# Nanobody mutations against a Flavobacteriales four helix bundle protein

The target is a four helix bundle protein from Flavobacteriales.

Target sequence: MPTDEKFGLTSQMKRCAISIPSNIAEGAGRNNPKEFIHFLGIASGSCYELETQLILLSELQMKNNQDIMPTLQHLTEIQKMIYKLKSSLTSKGLESKL

Starting nanobody, numbered sequentially along the chain: QVQLQESGGGLVQAGGSLRLSCAASGSISSADIAGWYRQAPGKQREFVAISVLELLNYAGSVKGRFTISRDNAKNTVYLQMNSLEPEDTAVYYCNVMSARGEYWGQGTQVTVSA

Structure prediction before any mutation:
């Protein structure tokens, strides 16, 4: 039994959690701002899905709100980072346009 | 503005270990995204490892041998490299992504001899 399932993470939540860094890494490894923006969008979607799963755990009283709040705050920080990074890539894309 | 400097590279025999450090001159938030990439001569830069808060991922070729970590109090990102192979020879680059943009170090050479 995986340790994170033992501590209350579902298989769905585990997949979302892995998808976030995987897609950011895939996008950053490309030399193409439009592709990076695309992968950042996928990572953002995974953040929303994980957030929803965490809120459901709290509503079903499987976890206290205090137990999930730090993770929810971290997901919000990641979403803000993704948004700002996408904005930066759009600006640099304009500068590199020929 | 964040400036990144890698250290810890060098020459090592196959099977050996190295620990790379990436020191940031500016403030790094715990929410900043940190990663390691590498580029061998004549090849495209490739992903090695990434840390998004506590969420970690690795390239398949290094999984189980390399570990990314960070010390937010020291504004430093690390890459522990174990069981090194000649194909790990490359310039290794630190990458940090913050709300203000993406930053790259100048790179540190890692050479693994047979």
């Amino acid at each position: 039994m995986p340790t994170d399932e033992k501590f209350g993470l579902t298989s769905q939540m585990k997949r979302c959690a892995i998808s976030i860094p995987s897609n950011i890494a895939e996008g950053a490894g490309r030399n193409n701002p439009k592709e990076f923006i695309h992968f950042l969008g996928i990572a953002s979607g995974s953040c929303y899905e994980l957030e929803t799963q965490l809120i459901l755990l709290s509503e079903l009283q499987m976890k206290n709100n205090q137990d999930i709040m730090p993770t929810l705050q971290h997901l919000t920080e990641i979403q803000k980072m993704i948004y700002k990074l996408k904005s930066s890539l759009t600006s640099k894309g304009l500068e590199s346009k020929l | 503005q964040v400036q990144l400097q890698e250290s810890g590279g060098g020459l090592v025999q196959a099977g050996g270990s190295l620990r790379l450090s990436c020191a940031a001159s500016g403030s790094i938030s715990s929410a900043d995204i940190a990663g390691w990439y590498r580029q061998a001569p004549g090849k495209q830069r490739e992903f090695v490892a990434i840390s998004v808060l506590e969420l970690l991922n690795y390239a398949g070729s290094v999984k189980g041998r390399f570990t990314i970590s960070r010390d937010n109090a020291k504004n430093t990102v690390y890459l522990q490299m174990n069981s090194l192979e000649p194909e790990d020879t490359a310039v290794y680059y630190c990458n940090v992504m913050s709300a203000r943009g993406e930053y790259w170090g100048q790179g540190t050479q890692v050479t693994v001899s047979a």

All structures and binding outcomes here were predicted by a model, and none was measured.

## CDR2 and CDR3 on the target helices

Trial 1 introduced V52W and L53W into CDR2, and the variant underperformed the starting design in silico. Binder Val52 had rested against target Pro21, Ile24 and Ile78, and Leu53 against target His74 and Ile78. Two adjacent tryptophans may have crowded this surface, but the model could not place the variant reliably.

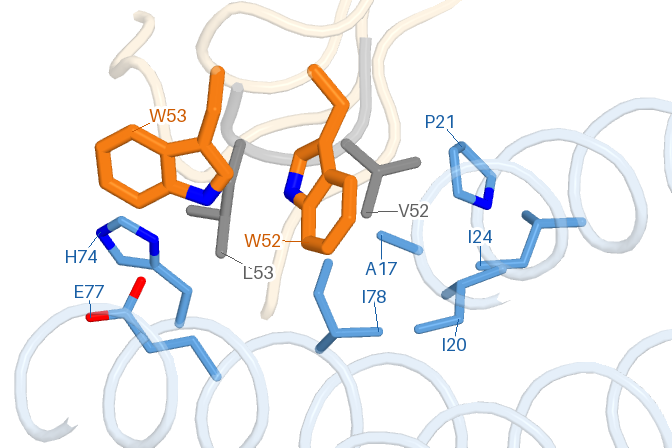
V52W and L53W near target Pro21, Ile24, His74 and Ile78, with old side chains gray, new ones orange and target residues blue. Dashes in these pictures mark polar contacts in a single prediction; a bond that most other predictions lack is treated as absent in the text.

Trial 2, combining L55I in CDR2 with A99S in CDR3, was predicted to be deleterious. Binder Leu55 had touched target Ile20 and Pro21, and Ala99 had lain against target Lys84. The mutations moved a side-chain branch and added a hydroxyl, but the uncertain complex left the cause unresolved.

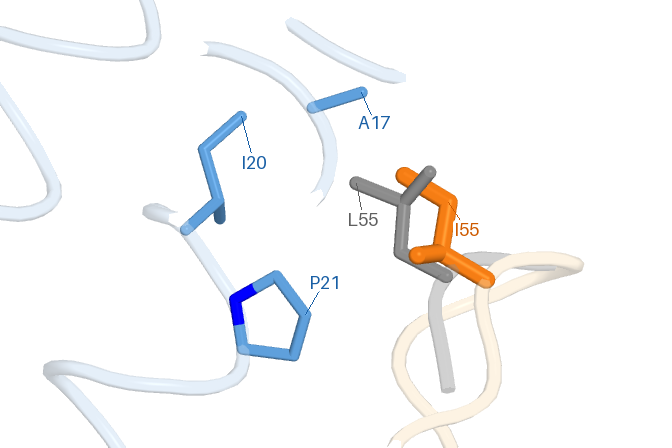
L55I beside target Ala17, Ile20 and Pro21.

Trial 3 paired V52W with E102F in CDR3 and outperformed the starting design in silico. Binder Trp52 kept target Pro21 and Ile78 and exchanged Ile24 for Ile20. Where binder Glu102 had only grazed target Ala28, Phe36 and Leu85, Phe102 settled against them, plausibly because a ring suits that nonpolar patch better than a charge.

The nanobody also shifted. Its Ile33 gained target Ile78, and its framework Tyr37 gained target Ala25 and Gly29, while binder Ile50, Leu53 and Leu55 lost target Ile24, Ile78 and Ile20, respectively. Neither mutation could be credited alone, and both were carried forward in what became the current lead.

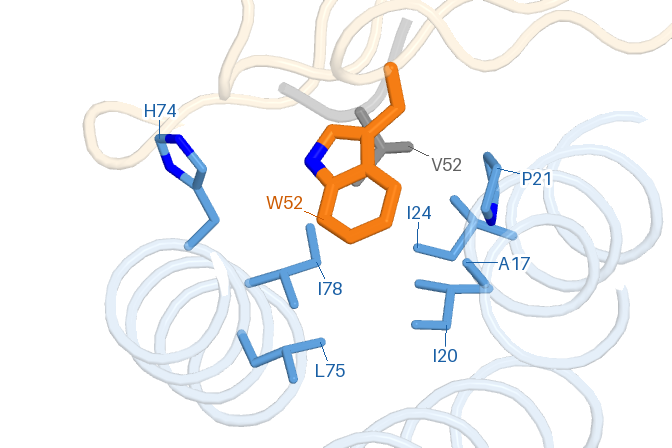
V52W among target Ile20, Pro21, Ile24 and Ile78.

## The hydrophobic center

With M97E and F102I in CDR3, trial 4 was far less likely to bind than the current lead, by the model. Binder Met97 had nestled among target Ile24, Met81 and Ile82, where a glutamate would probably be buried without a partner for its charge. Isoleucine also removed the ring facing target Phe36 and Leu85. No dependable structure emerged to test either explanation.

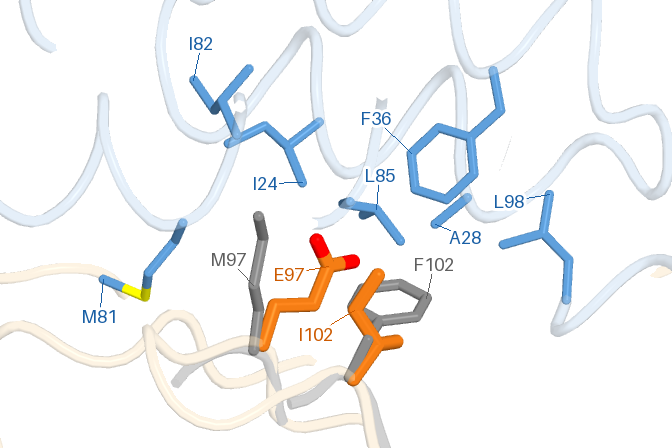
M97E and F102I laid onto the earlier pose, near target Ile24, Phe36, Met81, Ile82 and Leu85.

Trial 5 made W52F and E54I in CDR2 and was far inferior by the score. Binder Glu54 had no stable target contact, whereas Trp52 had bridged two helices through target Ile20, Pro21 and Ile78. A smaller ring might span that gap less well, although the variant's placement was too uncertain to tell.

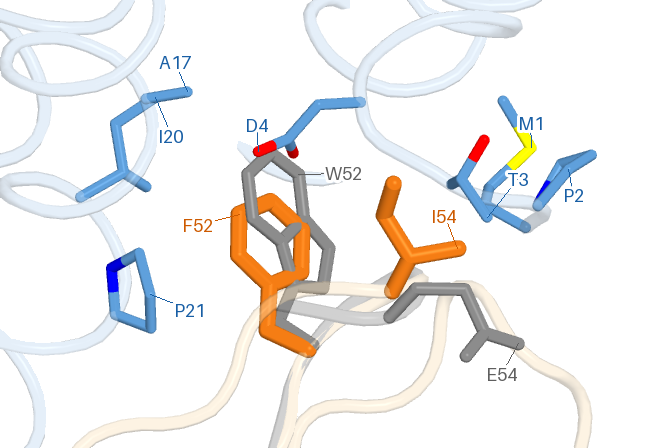
W52F and E54I laid onto the earlier pose, with target Met1 to Asp4, Ile20 and Pro21.

Trial 6 changed the same positions with W52L and E54M, and it underperformed in silico. Binder Leu52 retained the tryptophan's partners, and Met54 found none. However, the nanobody moved, separating its Ile33 from target Ile78 and breaking a hydrogen bond from its framework Arg45 to the backbone of target Ala28. Tryptophan's bulk may have helped to set the orientation.

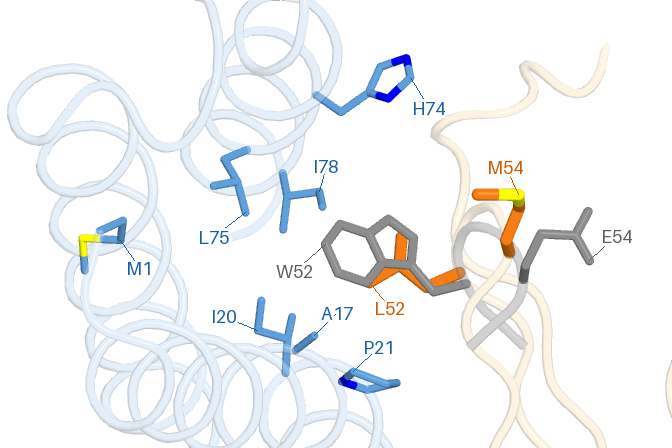
W52L and E54M with target Met1, Ile20, Pro21 and Ile78.

In trial 7, I33A in CDR1 and R100M in CDR3 were together predicted to be deleterious. Binder Arg100 had no consistent partner, but Ile33 had leaned on target Ile78, which alanine might be too short to reach. The model gave no trustworthy arrangement to check this.

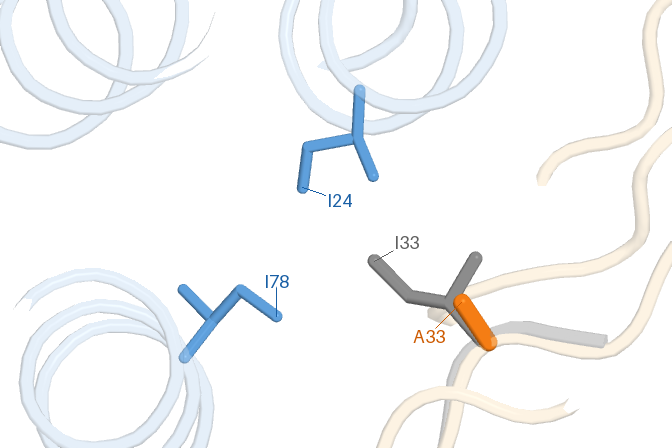
I33A laid onto the earlier pose, opposite target Ile24 and Ile78.

## The CDR2 rim

Trial 8 carried E54K and, in CDR3, S98F, and was inferior to the current lead by the score. Binder position 54 stayed free of the target, and Phe98 merely brushed target Met81, as serine had. In the framework, Tyr37 lost target Gly29 and Arg45 lost its hydrogen bond to target Ala28. The mutated residues' own contacts did not explain the outcome.

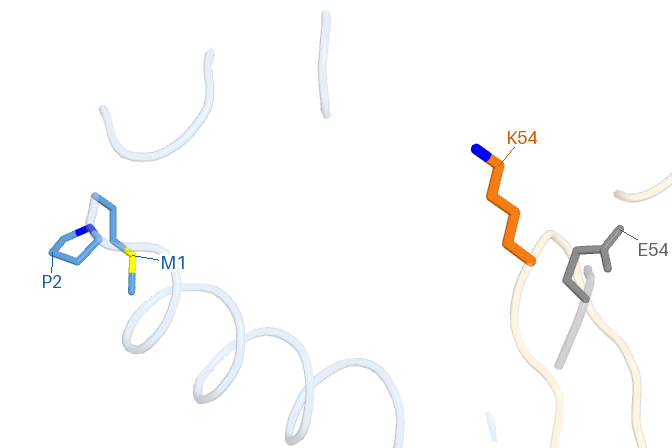
E54K with target Met1 and Pro2.

I50L and E54R, in trial 9, were predicted to be strongly deleterious. Binder Ile50 had sat against target Pro21 and Ala25, while Glu54 had been unengaged. Leucine branches farther from the backbone and may have fitted that helix poorly, but the unresolved complex could not separate this from the charge reversal.

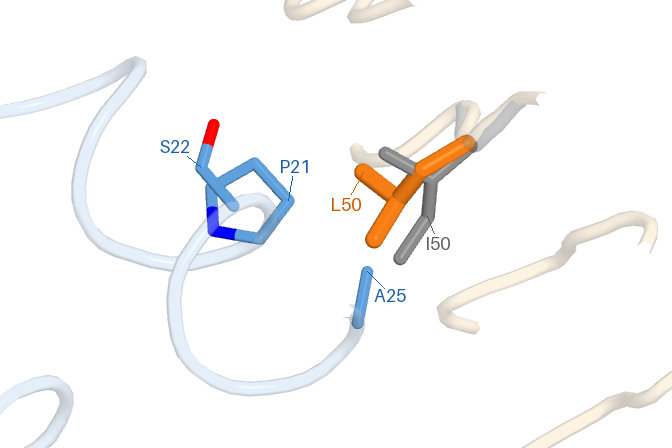
I50L laid onto the earlier pose, facing target Pro21, Ser22 and Ala25.

Trial 10, with L53F and R100S, was less likely to bind, by the model. Binder Leu53 had contacted target Phe7 and His74, whereas Phe53 only skimmed target Thr71; position 100 remained unengaged. The nanobody shifted, bringing its Trp52, Leu55 and Met97 to target Leu50, Lys14 and Ile78, respectively. These gains apparently did not offset losing the contacts of binder Ile33 with target Ile78, Tyr37 with Gly29, and Arg45 with Ala28.

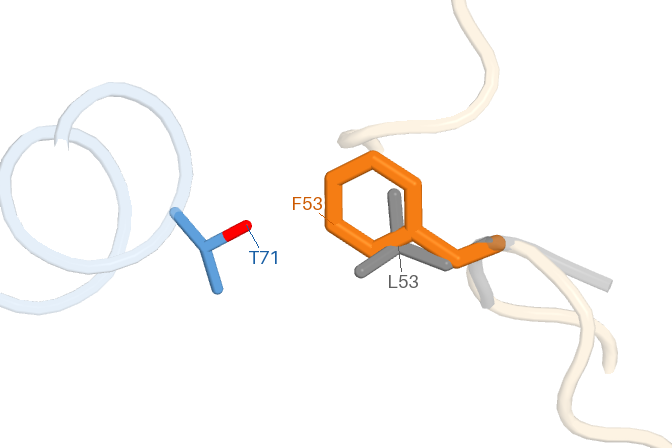
L53F near target Thr71, with the old binder laid onto the new pose.

Trial 11 combined L53A with E54R and underperformed in silico. The shorter binder Ala53 kept target His74 but lost Phe7, and Arg54 found no lasting partner. Although binder Trp52 gained His74, Tyr37 lost target Gly29 and Ile50 lost target Ala25, suggesting a looser fit along that helix.

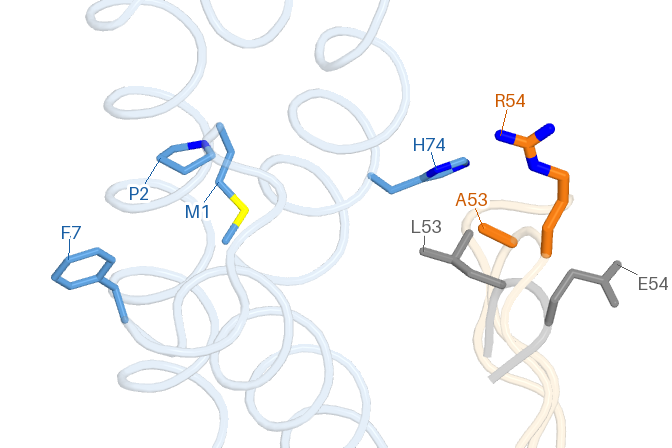
L53A and E54R with target Met1, Pro2, Phe7 and His74.

The variant in trial 12, bearing L53Y and N57A, was inferior by the score. Tyrosine replaced the binder leucine facing target Phe7 and His74, and alanine could not make the side-chain hydrogen bond that binder Asn57 had offered target Ser22. With the docking uncertain, either change could have been responsible.

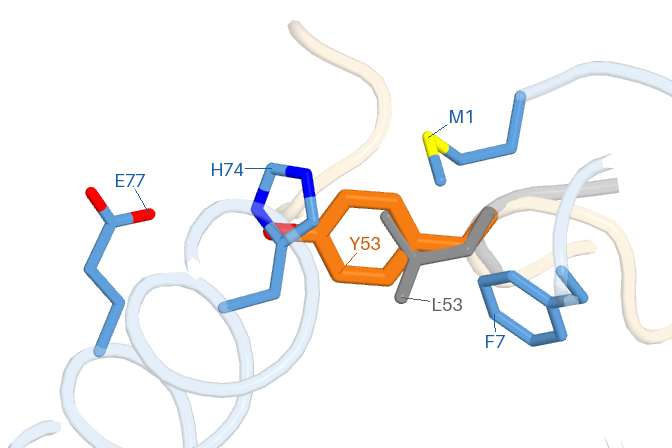
L53Y laid onto the earlier pose, near target Phe7, His74 and Glu77.

## Around target Ile18 and Lys84

Trial 13 joined L55I with S98V and was predicted to be beneficial. Binder Ile55 touched target Ala17 and Ile18, just as leucine had, and Val98 still only grazed target Met81. The gains lay elsewhere: binder Arg45 met target Asn31, and the backbone of binder Arg100 formed a hydrogen bond to target Lys84. Valine favors extended backbones and may have steadied CDR3, though its effect was not isolated. Both mutations entered the current lead, even though L55I had been part of a losing pair in trial 2.

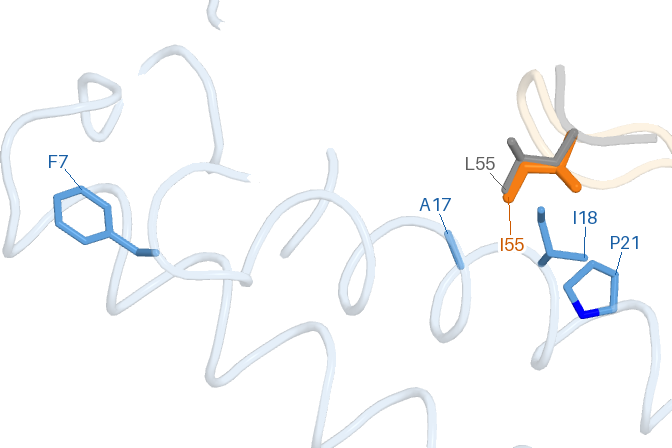
L55I near target Ala17, Ile18 and Pro21.

Trial 14 introduced I55R and M97F, and it underperformed by a wide margin in silico. Arginine put a charge where binder Ile55 had met nonpolar target Ala17 and Ile18. A rigid ring replaced the flexible Met97, which had fitted among target Ile24, Met81, Ile82 and Leu85. Both were plausible mismatches, but the model settled on no reliable complex.

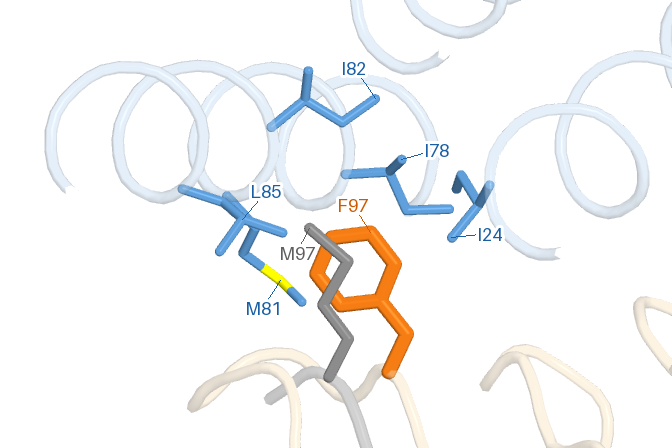
M97F among target Ile24, Ile78, Met81, Ile82 and Leu85.

With N57R and R100E, trial 15 was superior by the score. Binder position 57 gave up its hydrogen bond to target Ser22 and instead lay against target Ile18, which arginine's long hydrocarbon stem could suit. Binder Glu100 kept the backbone hydrogen bond to target Lys84, and its negative charge may have complemented that lysine, although no salt bridge was seen. Binder Met97 lost target Ile82, and Phe102 lost target Ala28. Both mutations joined the current lead.

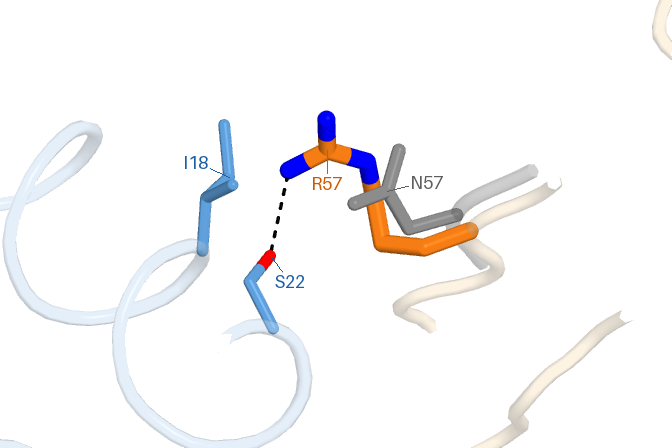
N57R beside target Ile18 and Ser22.

Trial 16, with L53W and E54R, was predicted to be neutral. Binder Trp53 kept target His74 and added Thr71, while Arg54 stayed unengaged. Target His74 gained a hydrogen bond from binder Ser30 and a contact with Trp52, and binder Ala31 moved from His74 to target Glu77. Adjacent tryptophans were thus tolerated here, unlike in trial 1, but the current lead was retained.

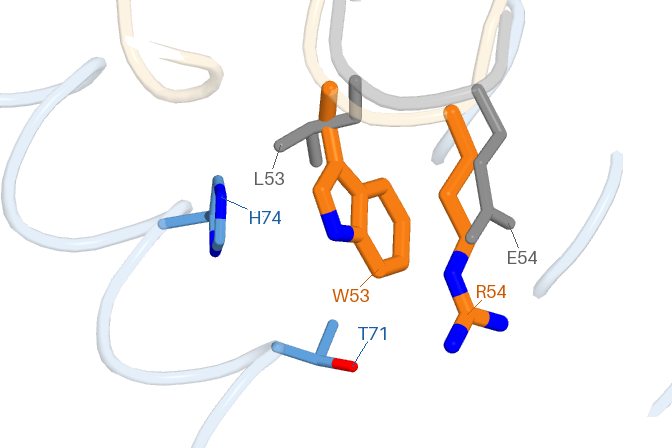
L53W and E54R with target Thr71 and His74.

Trial 17 made R57L and F102L, leaving the nanobody less likely to bind, by the model. Binder Leu57 kept target Ile18 and added Pro21 and Ser22, Leu102 still touched target Phe36 and Leu85, and Met97 regained target Ile82. These contacts did not account for the decline, which may have reflected the lost ring or the lost charge.

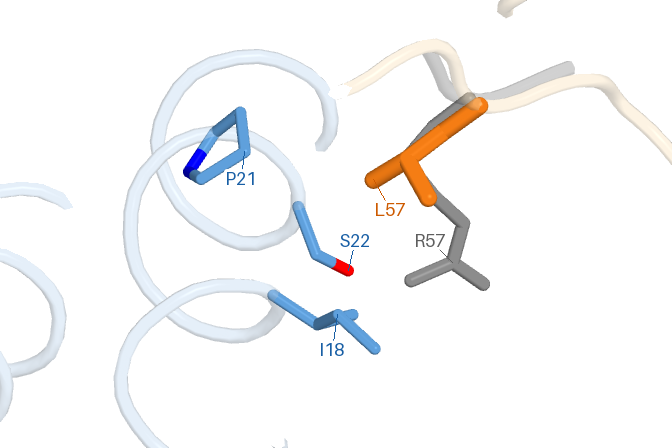
R57L near target Ile18, Pro21 and Ser22.

## The whole interface

The best design came from trial 15 and carried V52W, L55I, N57R, S98V, R100E and E102F. It far outperformed the starting nanobody in silico, and its interface was predicted with confidence.

Final sequence: QVQLQESGGGLVQAGGSLRLSCAASGSISSADIAGWYRQAPGKQREFVAISWLEILRYAGSVKGRFTISRDNAKNTVYLQMNSLEPEDTAVYYCNVMVAEGFYWGQGTQVTVSA

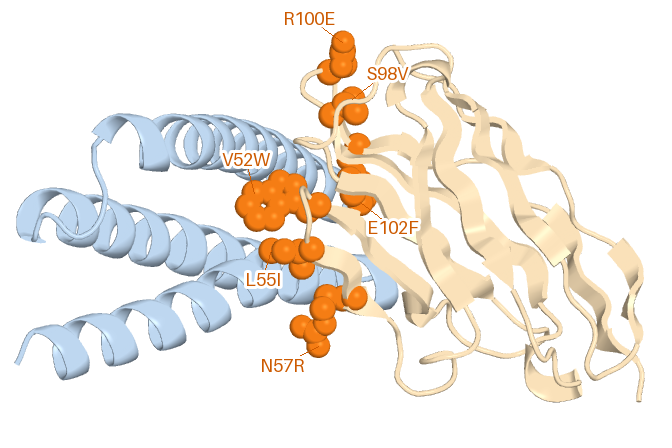
The final complex, with the target pale blue, the binder pale orange and side chains that differ from the start as orange spheres.

The predictions favored broad nonpolar coverage of the target's helices, although mutations always came in pairs, so individual preferences remain inferences. At the center, they favored binder Trp52 across target Ile20, Pro21 and Ile78, flanked by isoleucines at 33 and 50. In CDR3, they favored flexible Met97 against target Ile24 and Met81, and aromatic Phe102 against target Phe36 and Leu85.

At the edges, the preferred binder had aliphatic Ile55 by target Ala17 and Pro21, long Arg57 over target Ile18, small Val98, and backbone hydrogen bonds from Ala99 and Glu100 to target Lys84. Leucine sufficed at binder position 53, facing target His74. Framework Tyr37, Arg45, Phe47 and Trp104 covered the target from Ala25 to Asn31, and several weaker variants lost contacts there.

The predictions argued against shrinking binder positions 33, 52 or 102, swapping Ile50 for leucine, placing a charge at 55 or 97, or putting a ring at 97. No variant at position 54 improved the design, and added contacts alone did not ensure better predicted binding.